User: The target is the bacterial addiction module toxin RelE: MDIRFSKTAMRALLRSNKRVLIRQKIEELAHDPGSLAANMKRLQGRPEYRVRVQDWRVIFRIEQNILWIDDIAPRGSAYEVNP
The starting design is a nanobody: EVQLVESGGGVVQPGGSLRLSCAASGFTSNDDFSYWYRQAAGIERELIASITGGGSAGYVDSVKGRFTISRDNSENTMYLQMNSLRAEDTGLYYCARNGPDEANPFYYGTYWGQGTLVTVSS

Predicted starting complex, target first:
């Protein structure tokens, strides 16, 4: 499926020291979302999902067969999935 | 209209070198990621290298140390220097670049070239 990055996500990717790995995982997700299911959780009270890539979190949704990357944030950001 | 045009592909012996070029036009900024991908027959297209507008490069392990990505922002051109080529490097090589999506300008999409063929054979 096609991939779209928000401006926020693109900026974060440019600044990340893990940007190649993060991009690779986004490509894997676009090819087969089930391949990363063990690292995925739905955000509480939001339509987005979070996938973990080492110390980074990729915030995304799948709509109209497009993978929308809405944010990329470090561990400890506001995207924690709560007990 | 945005365009990416690859060139420099060809037939080379194992251990040889090639330099690929990707000429970009129609982009409004040079601050976006640029990429090289490759696709062997029957296999999914794989990312092999990336470079930022500022020249910071990244590579996948299979090409690290053999391939070098670079860019010349004054010419809107990106390069891939491929050294120590192996038979497994054979494939169609695509350049790609992020840019604003035409249908939804608040998001960035990926724009693709048509590909240039690299064949490594004895």
């Amino acid at each position: 499926m096609d991939i779209r990055f928000s401006k926020t996500a693109m900026r974060a990717l440019l600044r990340s020291n893990k940007r190649v790995l993060i991009r690779q995982k986004i490509e894997e997700l676009a090819h087969d979302p089930g391949s990363l299911a063990a690292n995925m959780k739905r955000l509480q009270g939001r339509p987005e999902y979070r996938v973990r890539v080492q110390d980074w979190r990729v915030i995304f949704r799948i709509e109209q067969n497009i993978l929308w990357i809405d944010d990329i944030a470090p561990r400890g950001s506001a995207y924690e999935v709560n007990p | 209209e945005v365009q990416l045009v690859e060139s420099g592909g060809g037939v080379v012996q194992p251990g040889g070198s090639l330099r690929l070029s990707c000429a970009a036009s129609g982009f409004t900024s040079n601050d976006d990621f640029s990429y090289w991908y490759r696709q062997a027959a029957g296999i999914e297209r794989e990312l092999i290298a990336s470079i930022t507008g500022g020249g910071s490069a990244g590579y996948v392990d299979s090409v690290k140390g053999r391939f070098t990505i670079s860019r010349d922002n004054s010419e809107n051109t990106m390069y891939l220097q491929m050294n120590s080529l192996r038979a497994e490097d054979t494939g169609l090589y695509y350049c790609a670049r992020n840019g604003p999506d035409e249908a939804n300008p608040f998001y960035y999409g990926t724009y693709w070239g048509q590909g240039t063929l690299v064949t490594v054979s004895s």
How does it sit on the target?

Advisor: The predictions find no settled position for it. All structures and binding effects here are computed, not measured. Residues are numbered sequentially along each chain, not by an antibody scheme.

User: Each round edits the best nanobody so far, the parent. Does Asp101Glu undermine the starting design?

Advisor: Asp101, in CDR3, has no reliable contacts to go by. Yes, the edit weakens predicted binding. The variant has no settled position either, so contacts cannot explain why the longer acid fares worse.

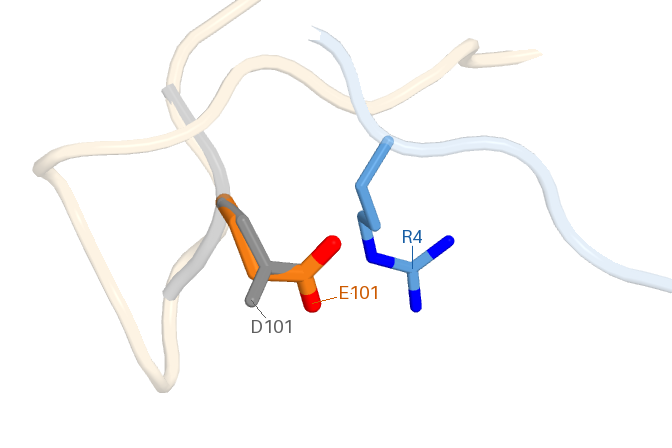
Asp101Glu beside RelE's Arg4, with the old side chain gray, the new one orange and the target blue. The close-ups each come from a single predicted structure, whose polar contacts are dashed; the text follows the consensus of the predictions, so the two can differ.

User: Is the Phe106Gly variant predicted to bind more tightly than the parent?

Advisor: Phe106, also in CDR3, has no dependable partners. Yes, predicted binding is far tighter, and this becomes the parent. The nanobody now docks, with a backbone-to-backbone hydrogen bond from Gly106 to RelE's Lys7. Glycine may permit a loop shape or close approach that side chains hinder.

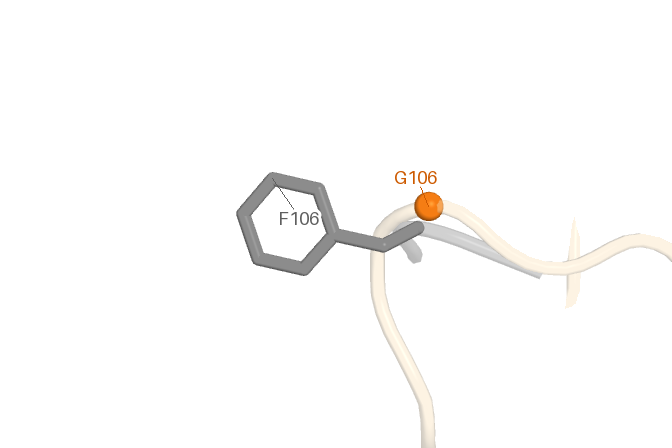
Phe106Gly, with no target residue near enough to draw.

User: Any computed binding benefit from Asp32Val?

Advisor: Asp32, in CDR1, only grazes RelE's Leu14. None; the edit is a large predicted liability. The variant loses its defined placement, which so faint a contact does not explain. Perhaps aspartate supports the loop's shape.

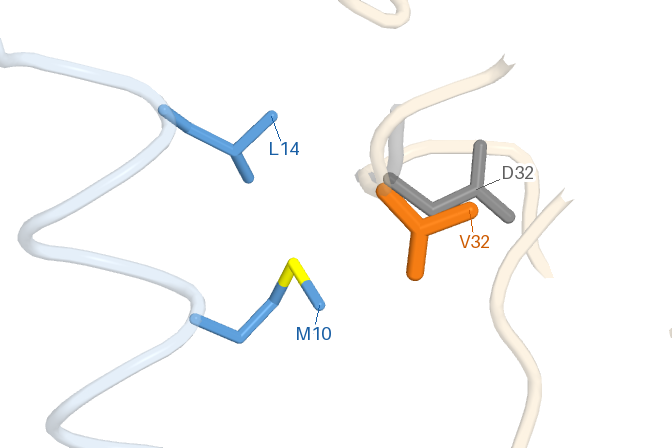
Asp32Val with RelE's Met10 and Leu14.

User: After Tyr108Asn, is the nanobody expected to bind more or less avidly?

Advisor: Tyr108, in CDR3, pairs its backbone with that of RelE's Phe5 and rests against the target's Lys7 and Met10. Far less avidly, the predictions suggest. No reliable docking remains. The small, polar asparagine probably cannot replace the ring's packing.

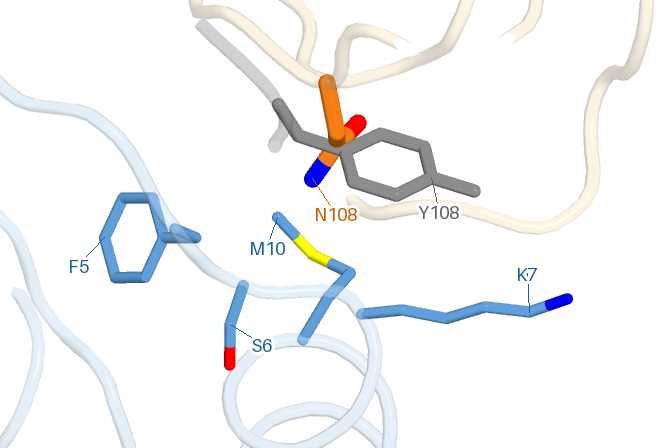
Tyr108Asn overlaid on the parent's pose, with RelE's Phe5, Ser6, Lys7 and Met10.

User: Does Tyr35Phe undermine what the parent does well?

Advisor: Tyr35, in CDR1, lies against RelE's Arg23 and hydrogen-bonds to it. No, the variant keeps pace in the predictions, though the parent stays. Phe35 retains the packing, and the nanobody's Asn98 gains a hydrogen bond to that arginine, possibly compensating for the missing hydroxyl.

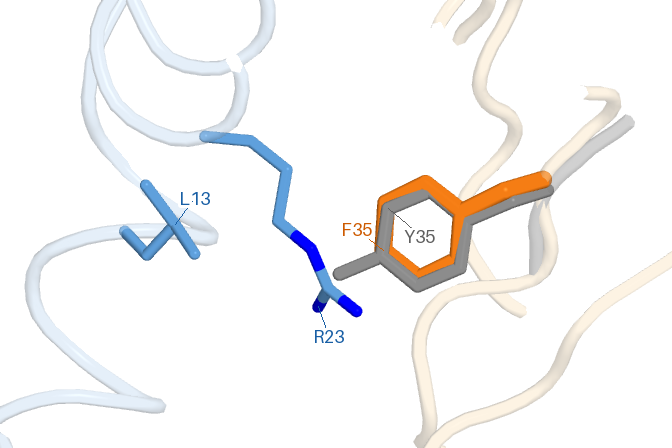
Tyr35Phe with RelE's Leu13 and Arg23.

User: Does Gly106Arg make predicted binding tighter?

Advisor: Gly106 holds the backbone bond to RelE's Lys7. No; modelled binding is weaker. Arg106 loses that bond and merely brushes the target's Phe5, Ser6 and Lys7, while the nanobody's Thr52 comes off RelE's Arg19. A side chain here likely disturbs the backbone pairing.

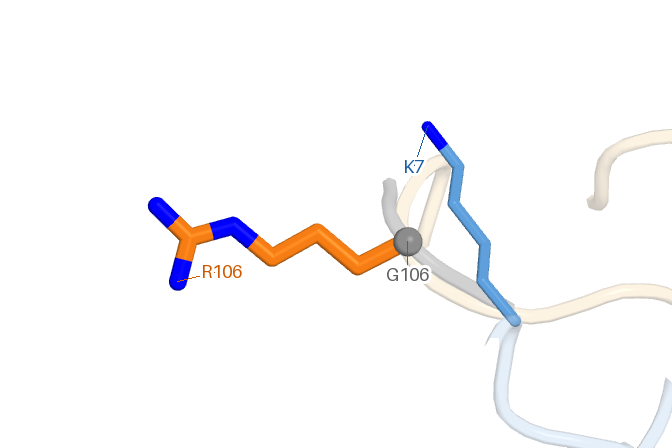
Gly106Arg with RelE's Lys7.

User: Is there any benefit from Gly106Ala?

Advisor: Again the edit replaces the glycine bonded to RelE's Lys7. None; predicted binding is far worse, with no settled placement. Since alanine fares worse than arginine, bulk alone is a poor explanation. The loop may need backbone angles that glycine reaches most easily.

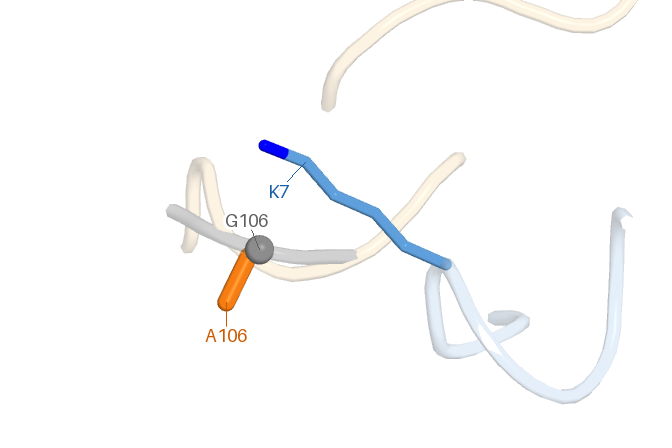
Gly106Ala with RelE's Lys7.

User: With Phe33Ile, is modelled binding more or less avid?

Advisor: Phe33, in CDR1, nestles against RelE's helical residues Met10, Leu13, Leu14 and Arg19. Far more avid, as computed, and Ile33 joins Gly106 in the parent. Isoleucine touches the same residues, so the partners alone do not explain the gain. Its compact, branched shape may fit this mostly hydrophobic patch better than a flat ring.

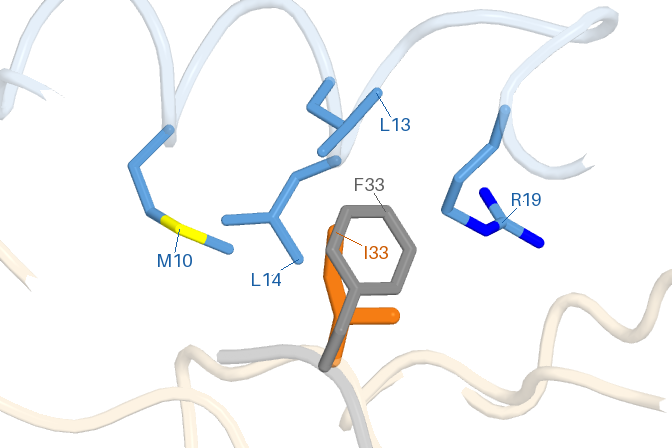
Phe33Ile with RelE's Met10, Leu13, Leu14 and Arg19.

User: Does Gly58Tyr undermine the new parent?

Advisor: Gly58, in CDR2, skims RelE's Val20. No, predicted binding holds level, and the parent stands. Tyr58 leans on the target's Asn17 and Arg19. The nanobody's Thr110 gains packing with RelE's Arg23, but its Thr52 loses RelE's Arg19, so the changes may cancel.

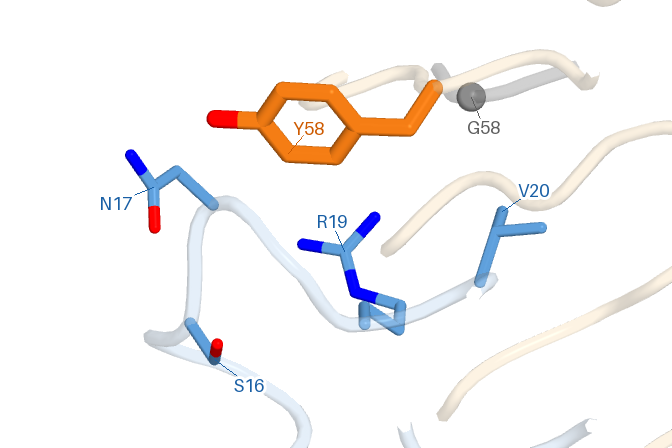
Gly58Tyr with RelE's Ser16, Asn17, Arg19 and Val20.

User: Is the Gly109Ile variant expected to hold RelE more tightly?

Advisor: Gly109, in CDR3, lightly touches RelE's Ile3 and Arg4. No, computed binding is essentially unchanged, so glycine stays. Ile109 settles against the target's Arg4, and neighboring Thr110 against the target's Arg23. There seems to be room for a side chain, but little reward.

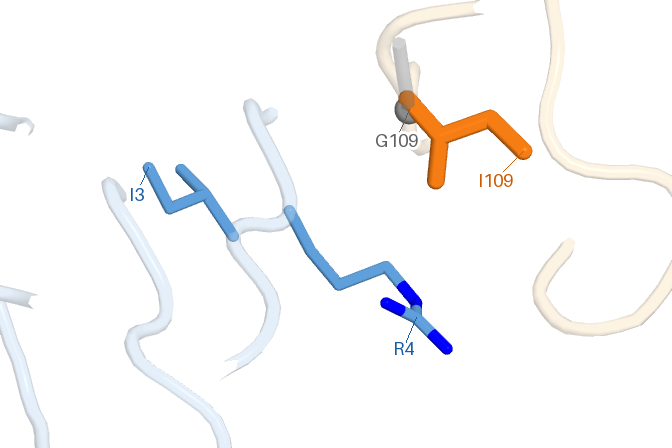
Gly109Ile with RelE's Ile3 and Arg4.

User: Does Asn98Asp bring any benefit?

Advisor: Asn98, in CDR3, rests on RelE's Met10. Neither benefit nor harm is predicted, and the edit is not kept. Asp98 retains that contact and adds a salt bridge to the target's Arg23. The cost of stripping water from the charge may offset the attraction.

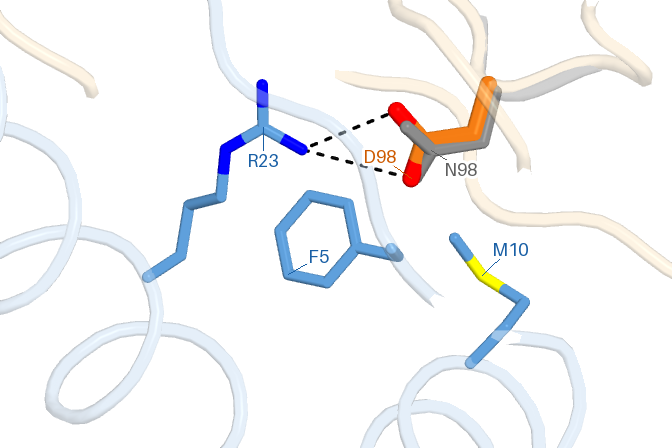
Asn98Asp with RelE's Phe5, Met10 and Arg23.

User: After Asp31Arg, is RelE predicted to be bound more or less avidly?

Advisor: Asp31, in CDR1, scarcely reaches RelE's Leu14. Apparently neither; modelled binding looks unchanged, and the parent remains. Arg31 makes the same glancing contact, suggesting a position too peripheral for charge reversal to matter.

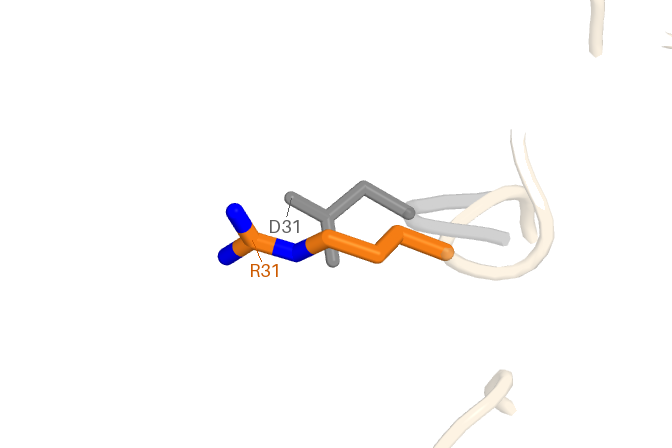
Asp31Arg, with no target residue close enough to show.

User: Does Tyr107Leu undercut the parent's modelled hold?

Advisor: Tyr107, in CDR3, lies across RelE's strand residues Arg4, Phe5, Ser6 and Trp68, and hydrogen-bonds to the target's Arg61 and Asp70. Yes, it weakens predicted binding. Leu107 keeps only the Trp68 contact. The nanobody's Asn104 also leaves that tryptophan, and Gly106 loses its bond to RelE's Lys7. The ring and hydroxyl probably anchor the surrounding loop.

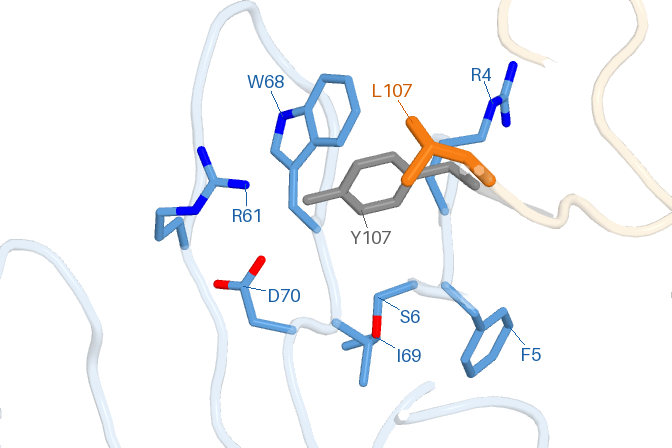
Tyr107Leu with RelE's Arg4, Phe5, Ser6, Arg61, Trp68 and Asp70.

User: Is the Ala57Gly variant predicted to be a tighter binder?

Advisor: Ala57, in CDR2, has no consistent target contact. No, expected binding is about the same, and alanine stays. Gly57 just grazes RelE's Arg19, so the methyl group appears dispensable.

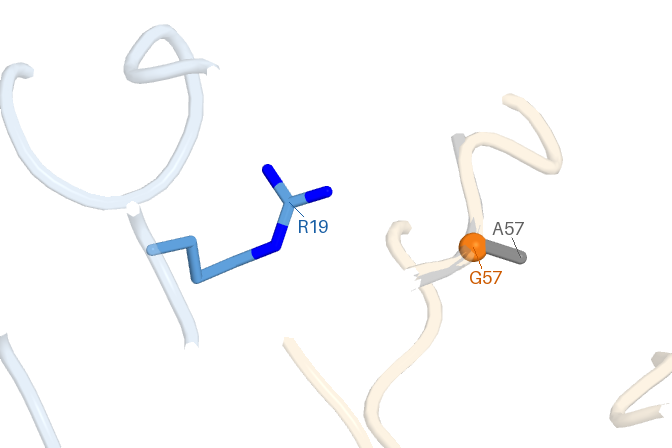
Ala57Gly with RelE's Arg19.

User: Any gain from Ile33Tyr?

Advisor: Ile33 sits against RelE's Met10, Leu13, Leu14 and Arg19. None; the edit carries a large predicted penalty. Tyr33 loses Met10 while keeping the others. As with phenylalanine, a ring seems to fit poorly, and the hydroxyl may be costly among hydrophobic neighbors.

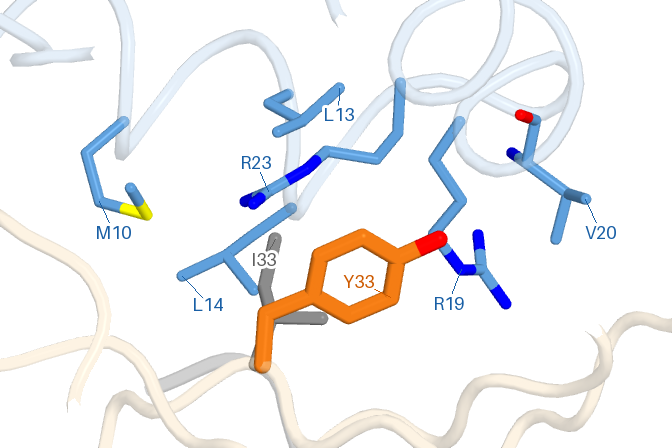
Ile33Tyr with RelE's Met10, Leu13, Leu14 and Arg19.

User: Does Tyr59Ile leave computed binding more or less avid?

Advisor: Tyr59, in CDR2, brushes RelE's Val20. Neither, by the predictions, so the parent is retained. Ile59 touches that valine just as faintly, which suggests the ring contributes little to the interface.

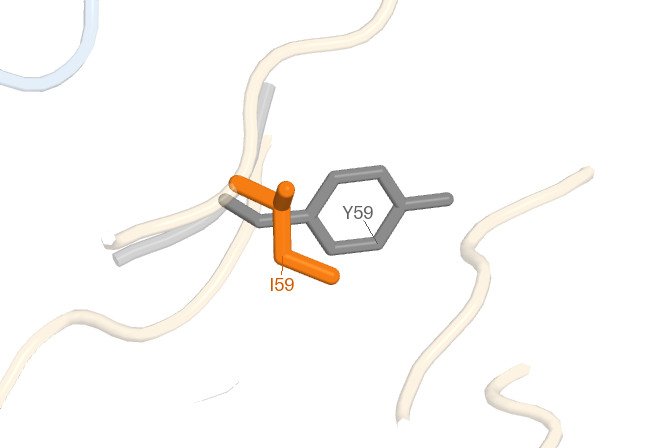
Tyr59Ile, with no target residue within drawing range.

User: Does Tyr108Lys undermine what the parent does well?

Advisor: Tyr108 supplies a backbone bond to RelE's Phe5 and packing against the target's Lys7 and Met10. Yes, predicted binding suffers badly, and no dependable placement survives. Lysine, like asparagine, retains the backbone groups for that bond, so the ring is probably what holds them in position.

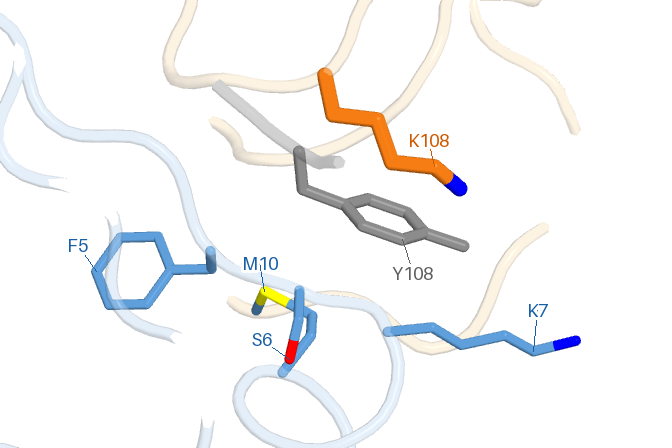
Tyr108Lys overlaid on the parent's pose, with RelE's Phe5, Ser6, Lys7 and Met10.

User: Which design ranks best overall?

Advisor: The one carrying Phe33Ile + Phe106Gly, which has a confidently modelled interface and far better predicted binding than the start.
Its sequence is: EVQLVESGGGVVQPGGSLRLSCAASGFTSNDDISYWYRQAAGIERELIASITGGGSAGYVDSVKGRFTISRDNSENTMYLQMNSLRAEDTGLYYCARNGPDEANPGYYGTYWGQGTLVTVSS

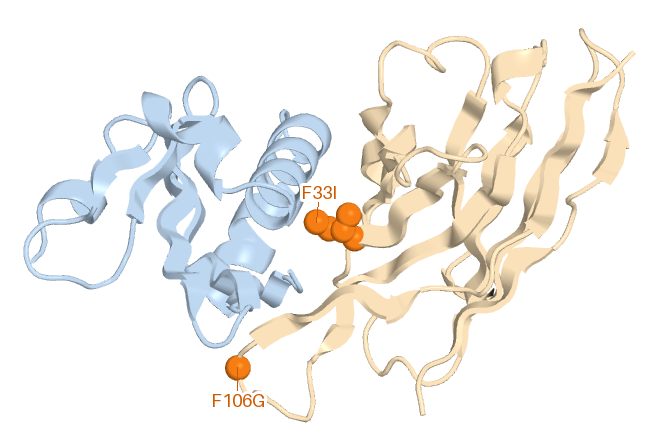
The whole final complex, with RelE pale blue, the nanobody pale orange and the Phe33Ile + Phe106Gly sites as orange spheres.

User: What does this target want from a binder?

Advisor: The predictions favor a CDR3 that pairs with RelE's backbone, Gly106 with the target's Lys7 and Tyr108 with its Phe5. They prefer glycine at 106, tyrosine at 107 to cover the strands and reach RelE's Arg61 and Asp70, and tyrosine at 108 to pack against RelE's Lys7 and Met10. On the helical patch, they favor a compact, branched hydrophobe, isoleucine, at nanobody position 33.

Around this core, the nanobody's Tyr35, Tyr37 and Thr110 hydrogen-bond to RelE's Arg23, and its Asp101 forms a salt bridge with RelE's Arg4. Thr52 and Ser56 in CDR2 meet the target's Arg19. In the framework, Leu47 covers RelE's Val20, Arg23 and Gln24, and Glu44 bonds to RelE's His31. Most of these supporting positions are not varied, so their individual worth is uncertain.

The predictions disfavor adding a side chain at nanobody position 106, placing an aromatic ring at 33, or trading the tyrosines at 107 and 108 for nonaromatic residues. They also disfavor valine at 32 and, at least in the starting design, glutamate at 101. The edits at 31, 35, 57, 58, 59, 98 and 109 are about neutral, even when they add contacts, so the fit of the core appears to matter more than extra contacts around it.